The target is a cell division protein from Flavobacteriaceae, possibly one domain of it: MPLIEINTFINADLQTCFDLARNIDFHQTSLEHSKEKVVAGKTNGLIALNEWVTWEARHFGVKQKLISKITAFESPTYFADEMVSGAFKAFKHEHIFLQKGNQTIMIDKFHFETPYGVL

The starting design is a 72-residue minibinder: MARKTKTRTRTPAPQTIRAGGLEIPVEATFRVTVPDDVSDEEIDRILDRLEEAVRNHPVFDRGPIIRRVVLG

Computed backbone of the complex, before any changes:
Amino acid sequence: MPLIEINTFINADLQTCFDLARNIDFHQTSLEHSKEKVVAGKTNGLIALNEWVTWEARHFGVKQKLISKITAFESPTYFADEMVSGAFKAFKHEHIFLQKGNQTIMIDKFHFETPYGVL
Amino acid sequence: MARKTKTRTRTPAPQTIRAGGLEIPVEATFRVTVPDDVSDEEIDRILDRLEEAVRNHPVFDRGPIIRRVVLG
């Protein structure tokens, strides 16, 4: 299964980073650039275990929906979401937060299988 | 018996982005693991797109950006 891992250093405490990463209101503001929006489920606030969102995106001119659910949750160091319905065969996103001095290391791991294409 | 895979790592030059009072260094290590029949050129194209996406869409909204990169 393809894996993408991104490590990011953030000058903020663990709790702040953890809560921003799961803040649906913040995601909606940031998503204007990606042309993706929240259309159902947990449409605002801080998403937590077993909650879900439906994302709608335009990809190659076609509207596509993806439903993602929080399947693991350990505040303030870890949460994971998995696709329940969408264009992938499988998609899982792990969010890992580590304290390093007065900074947070945020690790995004994407496990996915596409129906066709590069990955 | 398992499918053979290959891994490419890229560490772009560090950058600092200010957003909402946060100072965010963009020091990212991208690690991409794919089946070994994916060409090096295709992996390089994906890595280039990942760098552009991360640079232009900071930090806490990575899910949507990565979905766009890998579906395209």

The binder's third strand pairs with a target strand around Leu3 and Glu5. A binder loop sets Phe60 among the target's Ile10, Cys17, Leu20 and Phe26, and the binder's second helix lies against the target's Phe88, Phe91, Phe110 and Phe112. All structures and changes in binding here come from computation, not from experiment. Each trial swaps residues in the incumbent, the best binder so far, and is compared with it.

Q: Binder Glu27, in the third strand, only grazes target Asn7, Thr8 and Phe9. What does E27Q do?

A: The variant is expected to be a stronger binder and becomes the incumbent. Gln27 forms a backbone hydrogen bond with target Phe9, and binder Pro25 meets target Asn11. Removing the charge may let the strands pair more closely.

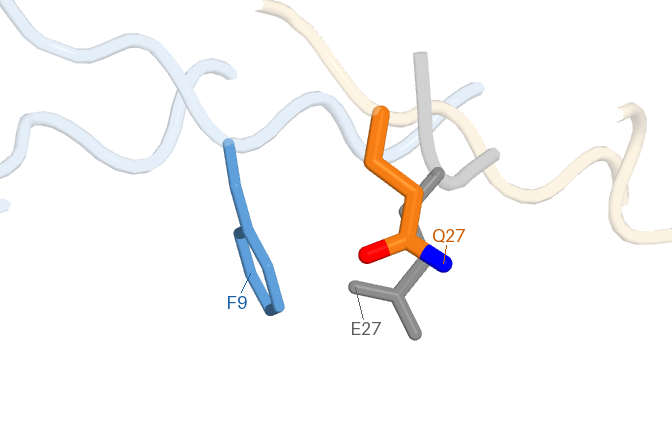
E27Q beside target Phe9, with the old side chain gray, the new one orange and target residues blue. The close-ups each come from a single predicted structure, whose polar contacts are dashed; the text counts only contacts that most of the models share.

Q: Binder Asp61, in the loop between the helices, rests on target His27. How does D61N fare?

A: Predicted binding is about the same, so Asp61 stays. Asn61 adds hydrogen bonds to target Ser30 and the backbone of His27, perhaps only replacing bonds to water.

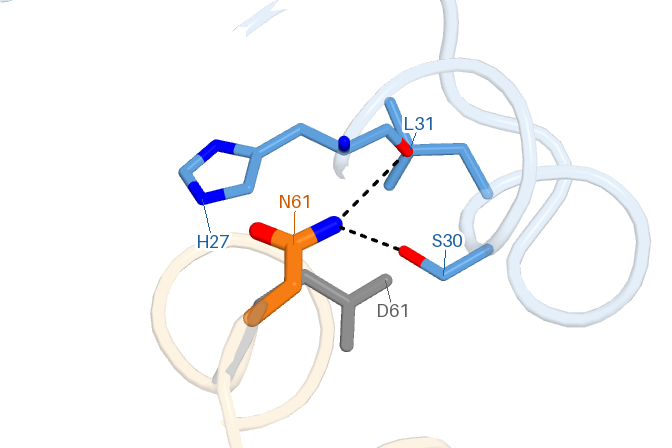
D61N with target His27, Ser30 and Leu31.

Q: Binder Leu50, in the first helix, packs against target Ile4. What follows from L50E?

A: A weaker binder is expected, and the swap is dropped. Glu50 merely brushes target Ile6, and binder Val34 loses target Leu119. A charge probably sits poorly among these nonpolar side chains.

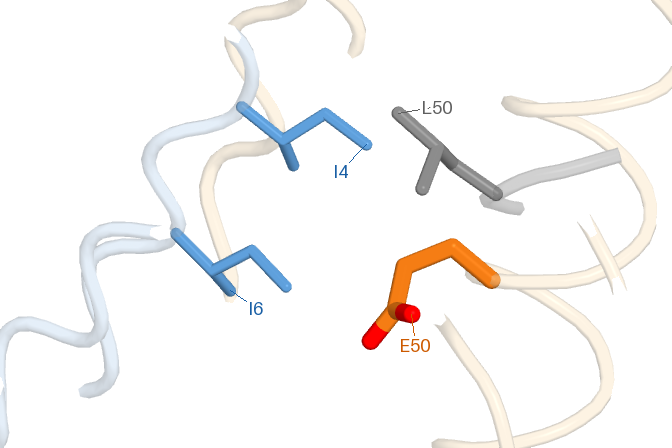
L50E with target Ile4 and Ile6.

Q: Binder Ala19, in the second strand, touches target Phe26, while Asn56, in the first helix, grazes target His33. What about A19Y with N56H?

A: The pair is expected to bind much like the incumbent and is set aside. Tyr19 reaches target Leu20 as well as Phe26, but His56 finds no lasting partner and binder Val59 leaves target Thr8. Gains and losses may cancel.

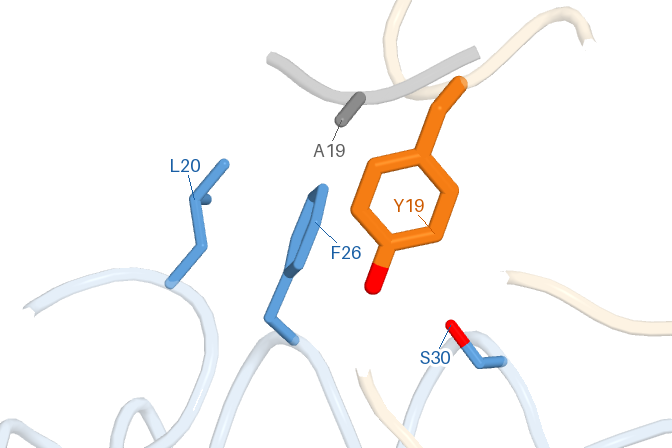
A19Y with target Leu20, Phe26 and Ser30.

Q: Binder Asp61 lies on target His27, and Leu71, ending the second helix, on target Phe88. What if D61F and L71Y come together?

A: Predicted strength holds level, and neither is kept. Phe61 still touches His27. Tyr71 packs against target Lys89, Phe91 and Phe112 and hydrogen bonds to the backbone of Ala90 and Glu113. However, binder Arg67 and Val70 lose Phe88, suggesting that packing is relocated rather than improved.

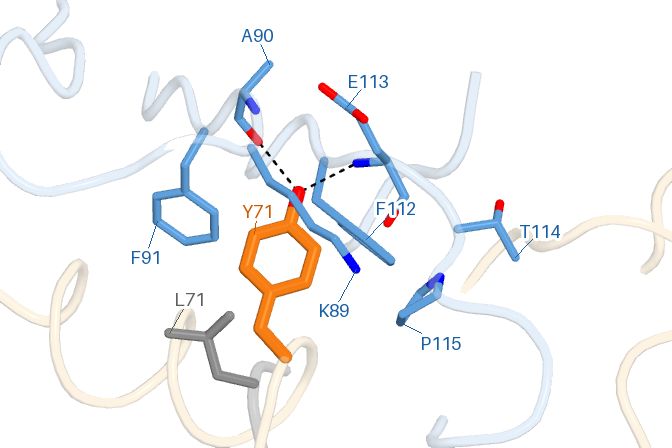
L71Y among target Lys89, Ala90, Phe91, Phe112 and Glu113.

Q: Binder Arg67, in the second helix, lies along target Leu66, Phe88 and Phe91. Does R67M matter?

A: It is expected to be neither a stronger nor a weaker binder, so Arg67 remains. Met67 keeps Leu66 and Phe88, which suggests that arginine serves here largely through its flexible hydrocarbon stem.

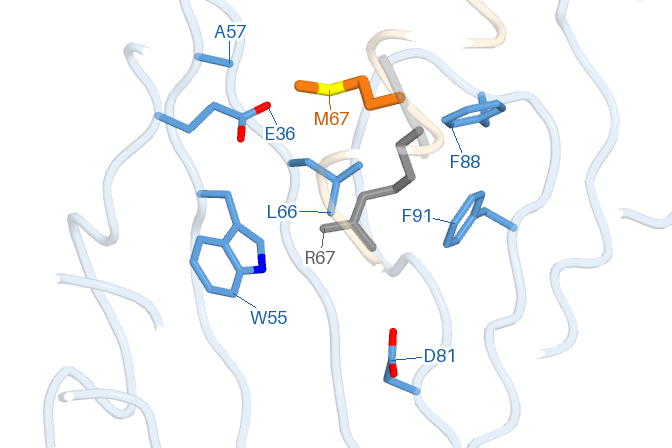
R67M with target Leu66, Phe88 and Phe91.

Q: Binder Asp61 still leans on target His27. What does the longer side chain of D61E bring?

A: No real change in binding is predicted, and the incumbent stands. Glu61 extends its packing to target Ser30 and Leu31 and hydrogen bonds to Ser30 and the His27 backbone. As with asparagine, extra polar contacts seem to earn little.

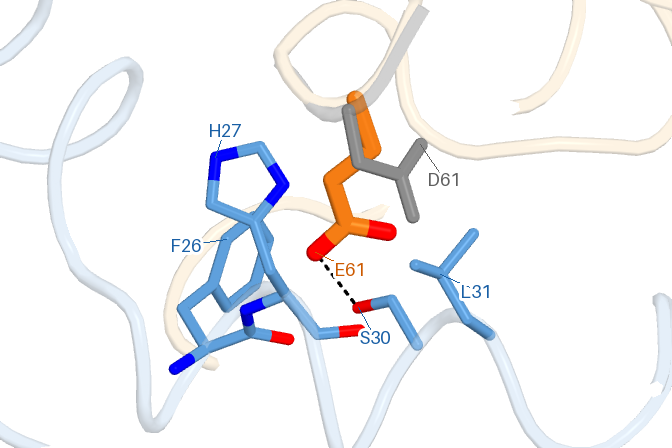
D61E with target His27, Ser30 and Leu31.

Q: Binder Val26, in the third strand, packs against target Thr8, and Glu42, in the first helix, hardly reaches target Leu119. How do V26L and E42S fare together?

A: An equally strong binder is expected, and both are left behind. Leu26 keeps Thr8 and Ser42 has no stable contact, so little changes at the interface.

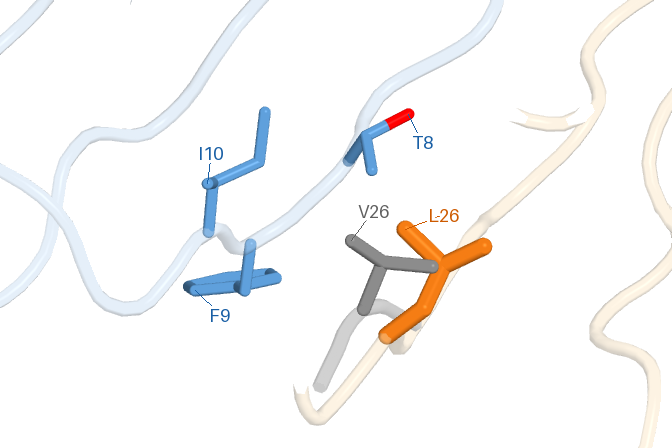
V26L with target Thr8, Phe9 and Ile10.

Q: Binder Val70, in the second helix, sits against target Phe88 and Phe112. What comes of V70I?

A: This swap is expected to give a stronger binder and is carried forward. Ile70 keeps both rings and also reaches target Ile4, so its extra methylene probably fills a hydrophobic gap. Binder Pro35, Val38 and Glu42 also gain contact with the target's tail at Val118 and Leu119.

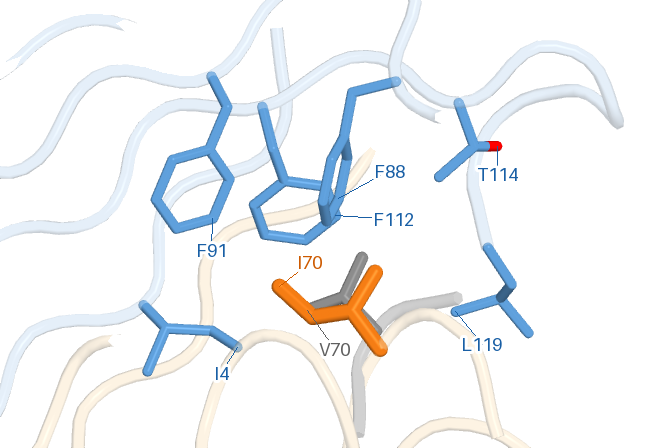
V70I with target Ile4, Phe88 and Phe112.

Q: Binder Thr29, in the third strand, pairs with target Asn7, backbone to backbone. What is the effect of T29N?

A: Predicted binding barely moves, and Thr29 stays. Asn29 makes the same bond, which either side chain can evidently accommodate.

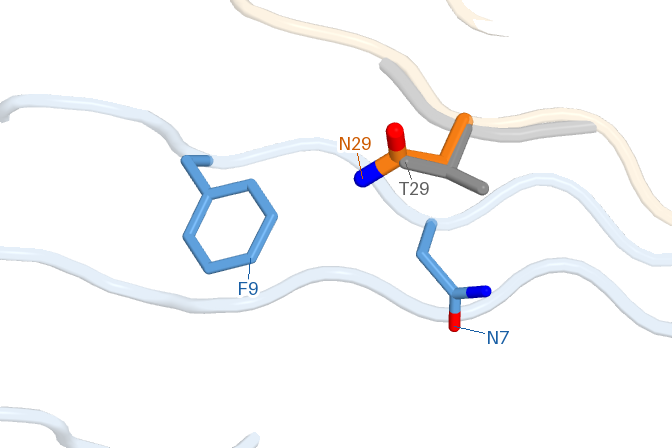
T29N with target Asn7 and Phe9.

Q: Binder Val69, in the second helix, has no persistent contact with the target. What happens with V69A?

A: The result is expected to be a stronger binder, and it takes over as incumbent. Ala69 has no lasting contact either. Elsewhere, binder Ala19 gains target Leu20 and Phe26, and binder Ile24 gains target Ala12, while other contacts vanish. The contacts offer no clear explanation, though alanine's greater preference for helices could help.

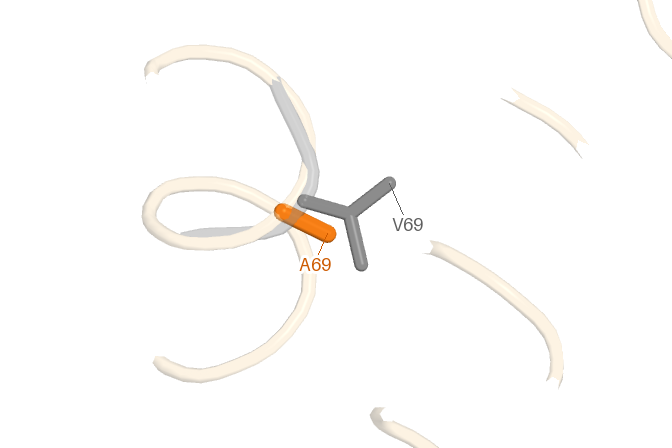
V69A, with no target residue near enough to draw.

Q: Binder Val26 touches target Thr8 and Ile10, and Ile46, in the first helix, skims target Leu119. What do V26F and I46V do?

A: Together they leave expected binding about where it is, and neither is adopted. Phe26 has the same partners as valine, and Val46 settles on Leu119. Position 26 appears to tolerate nonpolar groups of varied size.

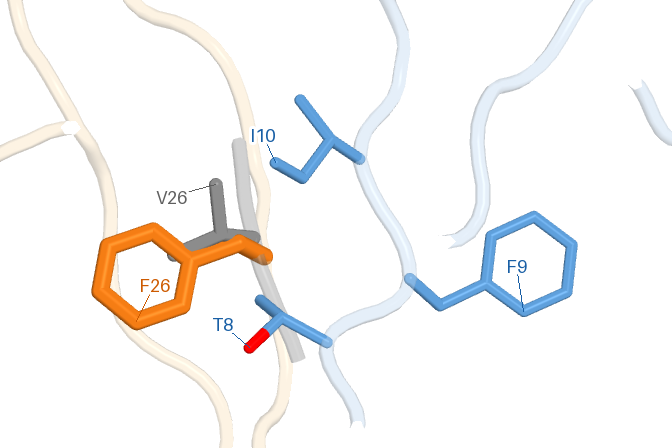
V26F with target Thr8, Phe9 and Ile10.

Q: In this incumbent, binder Asp61 both touches target His27 and hydrogen bonds to it. How does D61N fare here?

A: This time a weaker binder is expected, so Asp61 is retained. Asn61 holds His27 and adds target Ser30, but binder Ala19, Ile24 and Pro25 lose their contacts with target Leu20, Ala12 and Asn11. Since the same swap is neutral earlier, its effect seems to depend on the rest of the design.

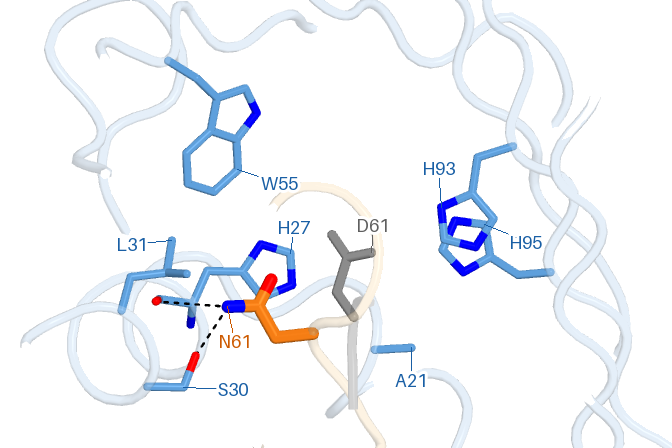
D61N with target His27, Ser30 and Leu31.

Q: Binder Phe60 nestles among target Ile10, Cys17, Leu20, Ala21, Phe26 and Met106. What does F60W change?

A: The variant is expected to be a comparable binder and is not kept. Trp60 keeps those partners except Met106, while binder Ala28 loses target Thr8. The pocket apparently accepts a larger ring without rewarding it.

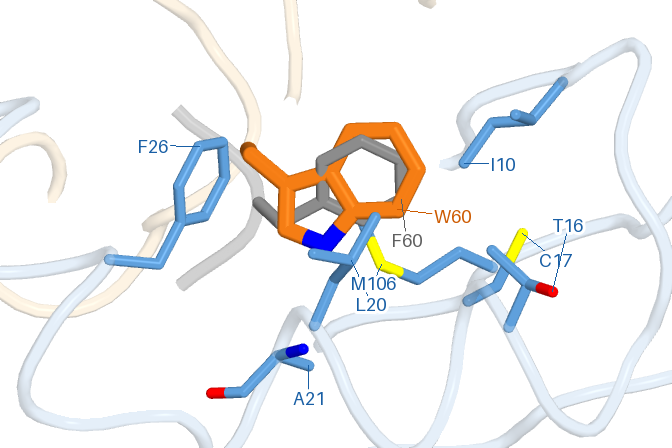
F60W among target Ile10, Cys17, Leu20, Ala21, Phe26 and Met106.

Q: Binder Asp61 bonds to target His27, and Arg67 lines target Leu66, Phe88 and Phe91. What results from D61T with R67F?

A: The pair is expected to make a weaker binder and is discarded. Thr61 touches target Phe26 and His27 but lacks the hydrogen bond. Phe67 adds target Met83, Gly86 and Ala87, yet binder Pro25 loses its backbone bond to target Asn11. Either swap could be responsible.

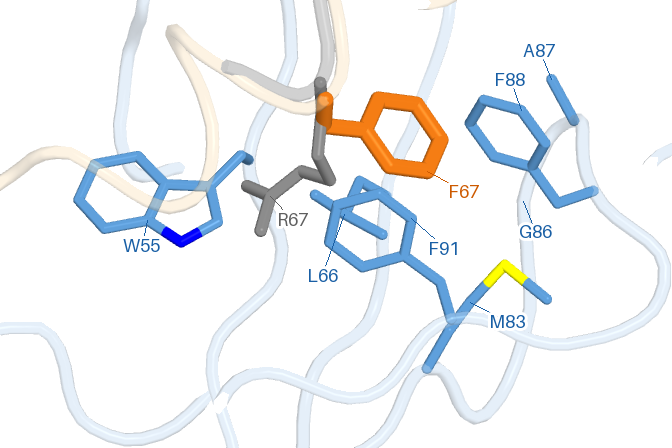
R67F with target Leu66, Met83, Gly86, Ala87, Phe88 and Phe91.

Q: Binder Arg62, starting the second helix, touches target Ile6, hydrogen bonds to Thr8 and forms a salt bridge with Asp108. What about R62L?

A: A weaker binder is the prediction, and Arg62 stays. Leu62 packs against Ile6 and Asp108 but can make neither polar bond, probably leaving the target's carboxylate covered without a partner.

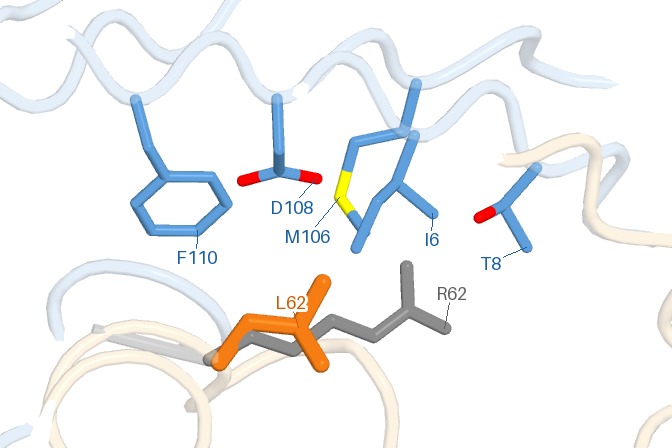
R62L with target Ile6, Thr8 and Asp108.

Q: Binder Leu71 rests on target Phe88. How does L71N turn out?

A: It is expected to be a weaker binder than the incumbent, which stands. Asn71 still touches Phe88, and its backbone hydrogen bonds to target His59. A small polar amide likely covers this aromatic patch less well than leucine or tyrosine.

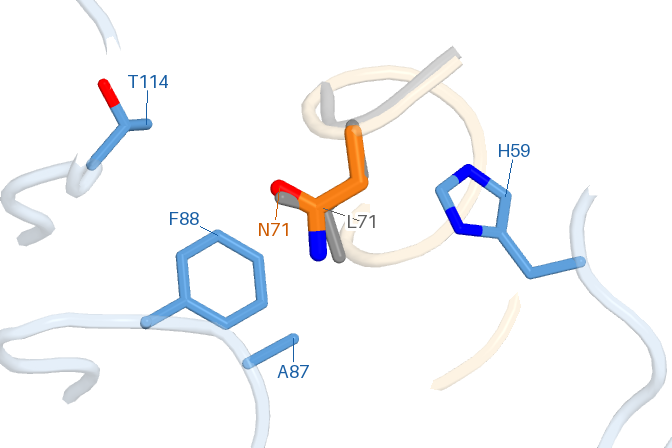
L71N with target His59, Ala87 and Phe88.

Q: Binder Ala28, in the third strand, touches target Thr8, and Phe60 occupies the pocket around target Leu20. What do A28S and F60W do together?

A: The combination is expected to be a stronger binder, and both swaps are kept. Ser28 hydrogen bonds to Thr8, and Trp60 packs against target Cys17, Leu20, Ala21 and Phe26. Binder Arg62 trades its salt bridge with target Asp108 for packing. Because F60W alone is neutral on the same incumbent, the gain probably needs Ser28, alone or in concert with the larger ring.

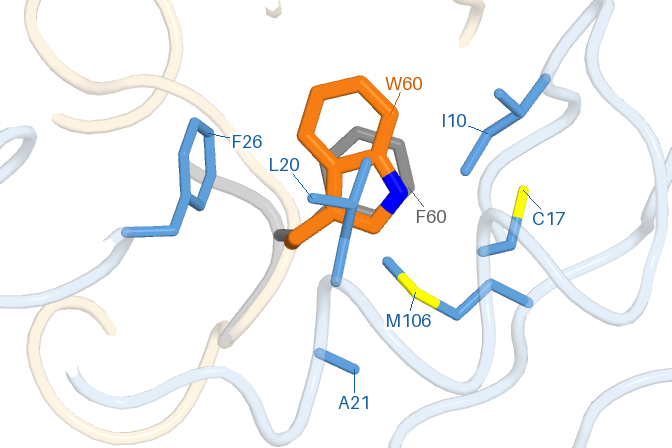
F60W with target Cys17, Leu20, Ala21 and Phe26.

Q: In the third strand, binder Gln27 and Arg31 make backbone bonds with target Phe9 and Glu5, respectively. What comes of Q27T with R31H?

A: A stronger binder is expected, and the pair is adopted. Both backbone bonds persist, and His31 also packs against Glu5 and hydrogen bonds to target Asn7. That new bond may help, as may threonine's liking for strands, but the two effects cannot be separated.

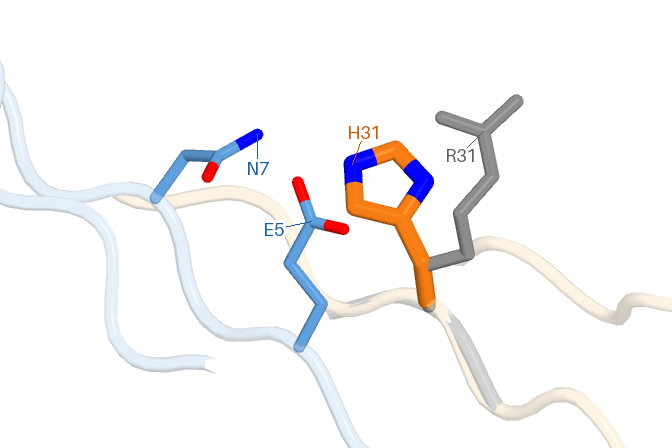
R31H with target Glu5 and Asn7.

That incumbent is the best design overall. It carries E27T, A28S, R31H, F60W, V69A and V70I, has a confidently modelled interface, and is expected to be a far stronger binder than the start: MARKTKTRTRTPAPQTIRAGGLEIPVTSTFHVTVPDDVSDEEIDRILDRLEEAVRNHPVWDRGPIIRRAILG

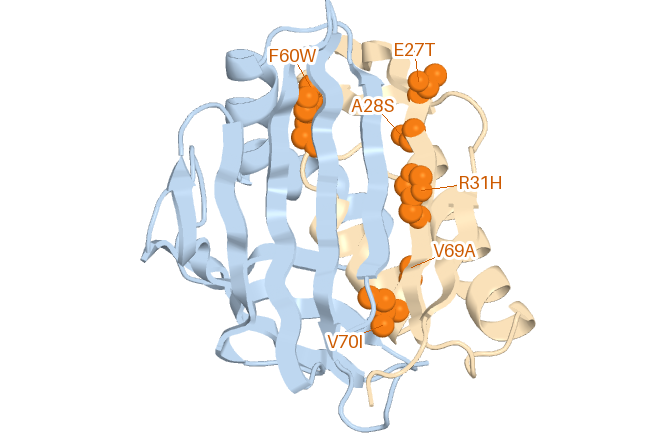
The final complex, with the target pale blue, the binder pale orange and side chains that differ from the start as orange spheres.

For this target, the predictions favor a binder strand whose positions 27, 29, 31 and 33 pair with the backbone of target Phe9, Asn7, Glu5 and Leu3. Uncharged polar side chains suit binder position 27, and the best design has serine at 28 and histidine at 31. Binder position 60 suits an aromatic ring in the pocket around target Cys17 and Leu20.

Along the binder's second helix, they favor arginine at 62 near target Thr8 and Asp108, a long flexible side chain at 67, and alanine at 69. Isoleucine at 70 and leucine at 71 cover the patch around target Phe88, with binder Ile66 alongside on target Phe110.

They count against glutamate at binder position 50, leucine at 62, asparagine at 71, and threonine at 61 combined with phenylalanine at 67. Replacing binder Asp61 or enlarging Val26 brings no predicted gain in any trial, even where new contacts appear.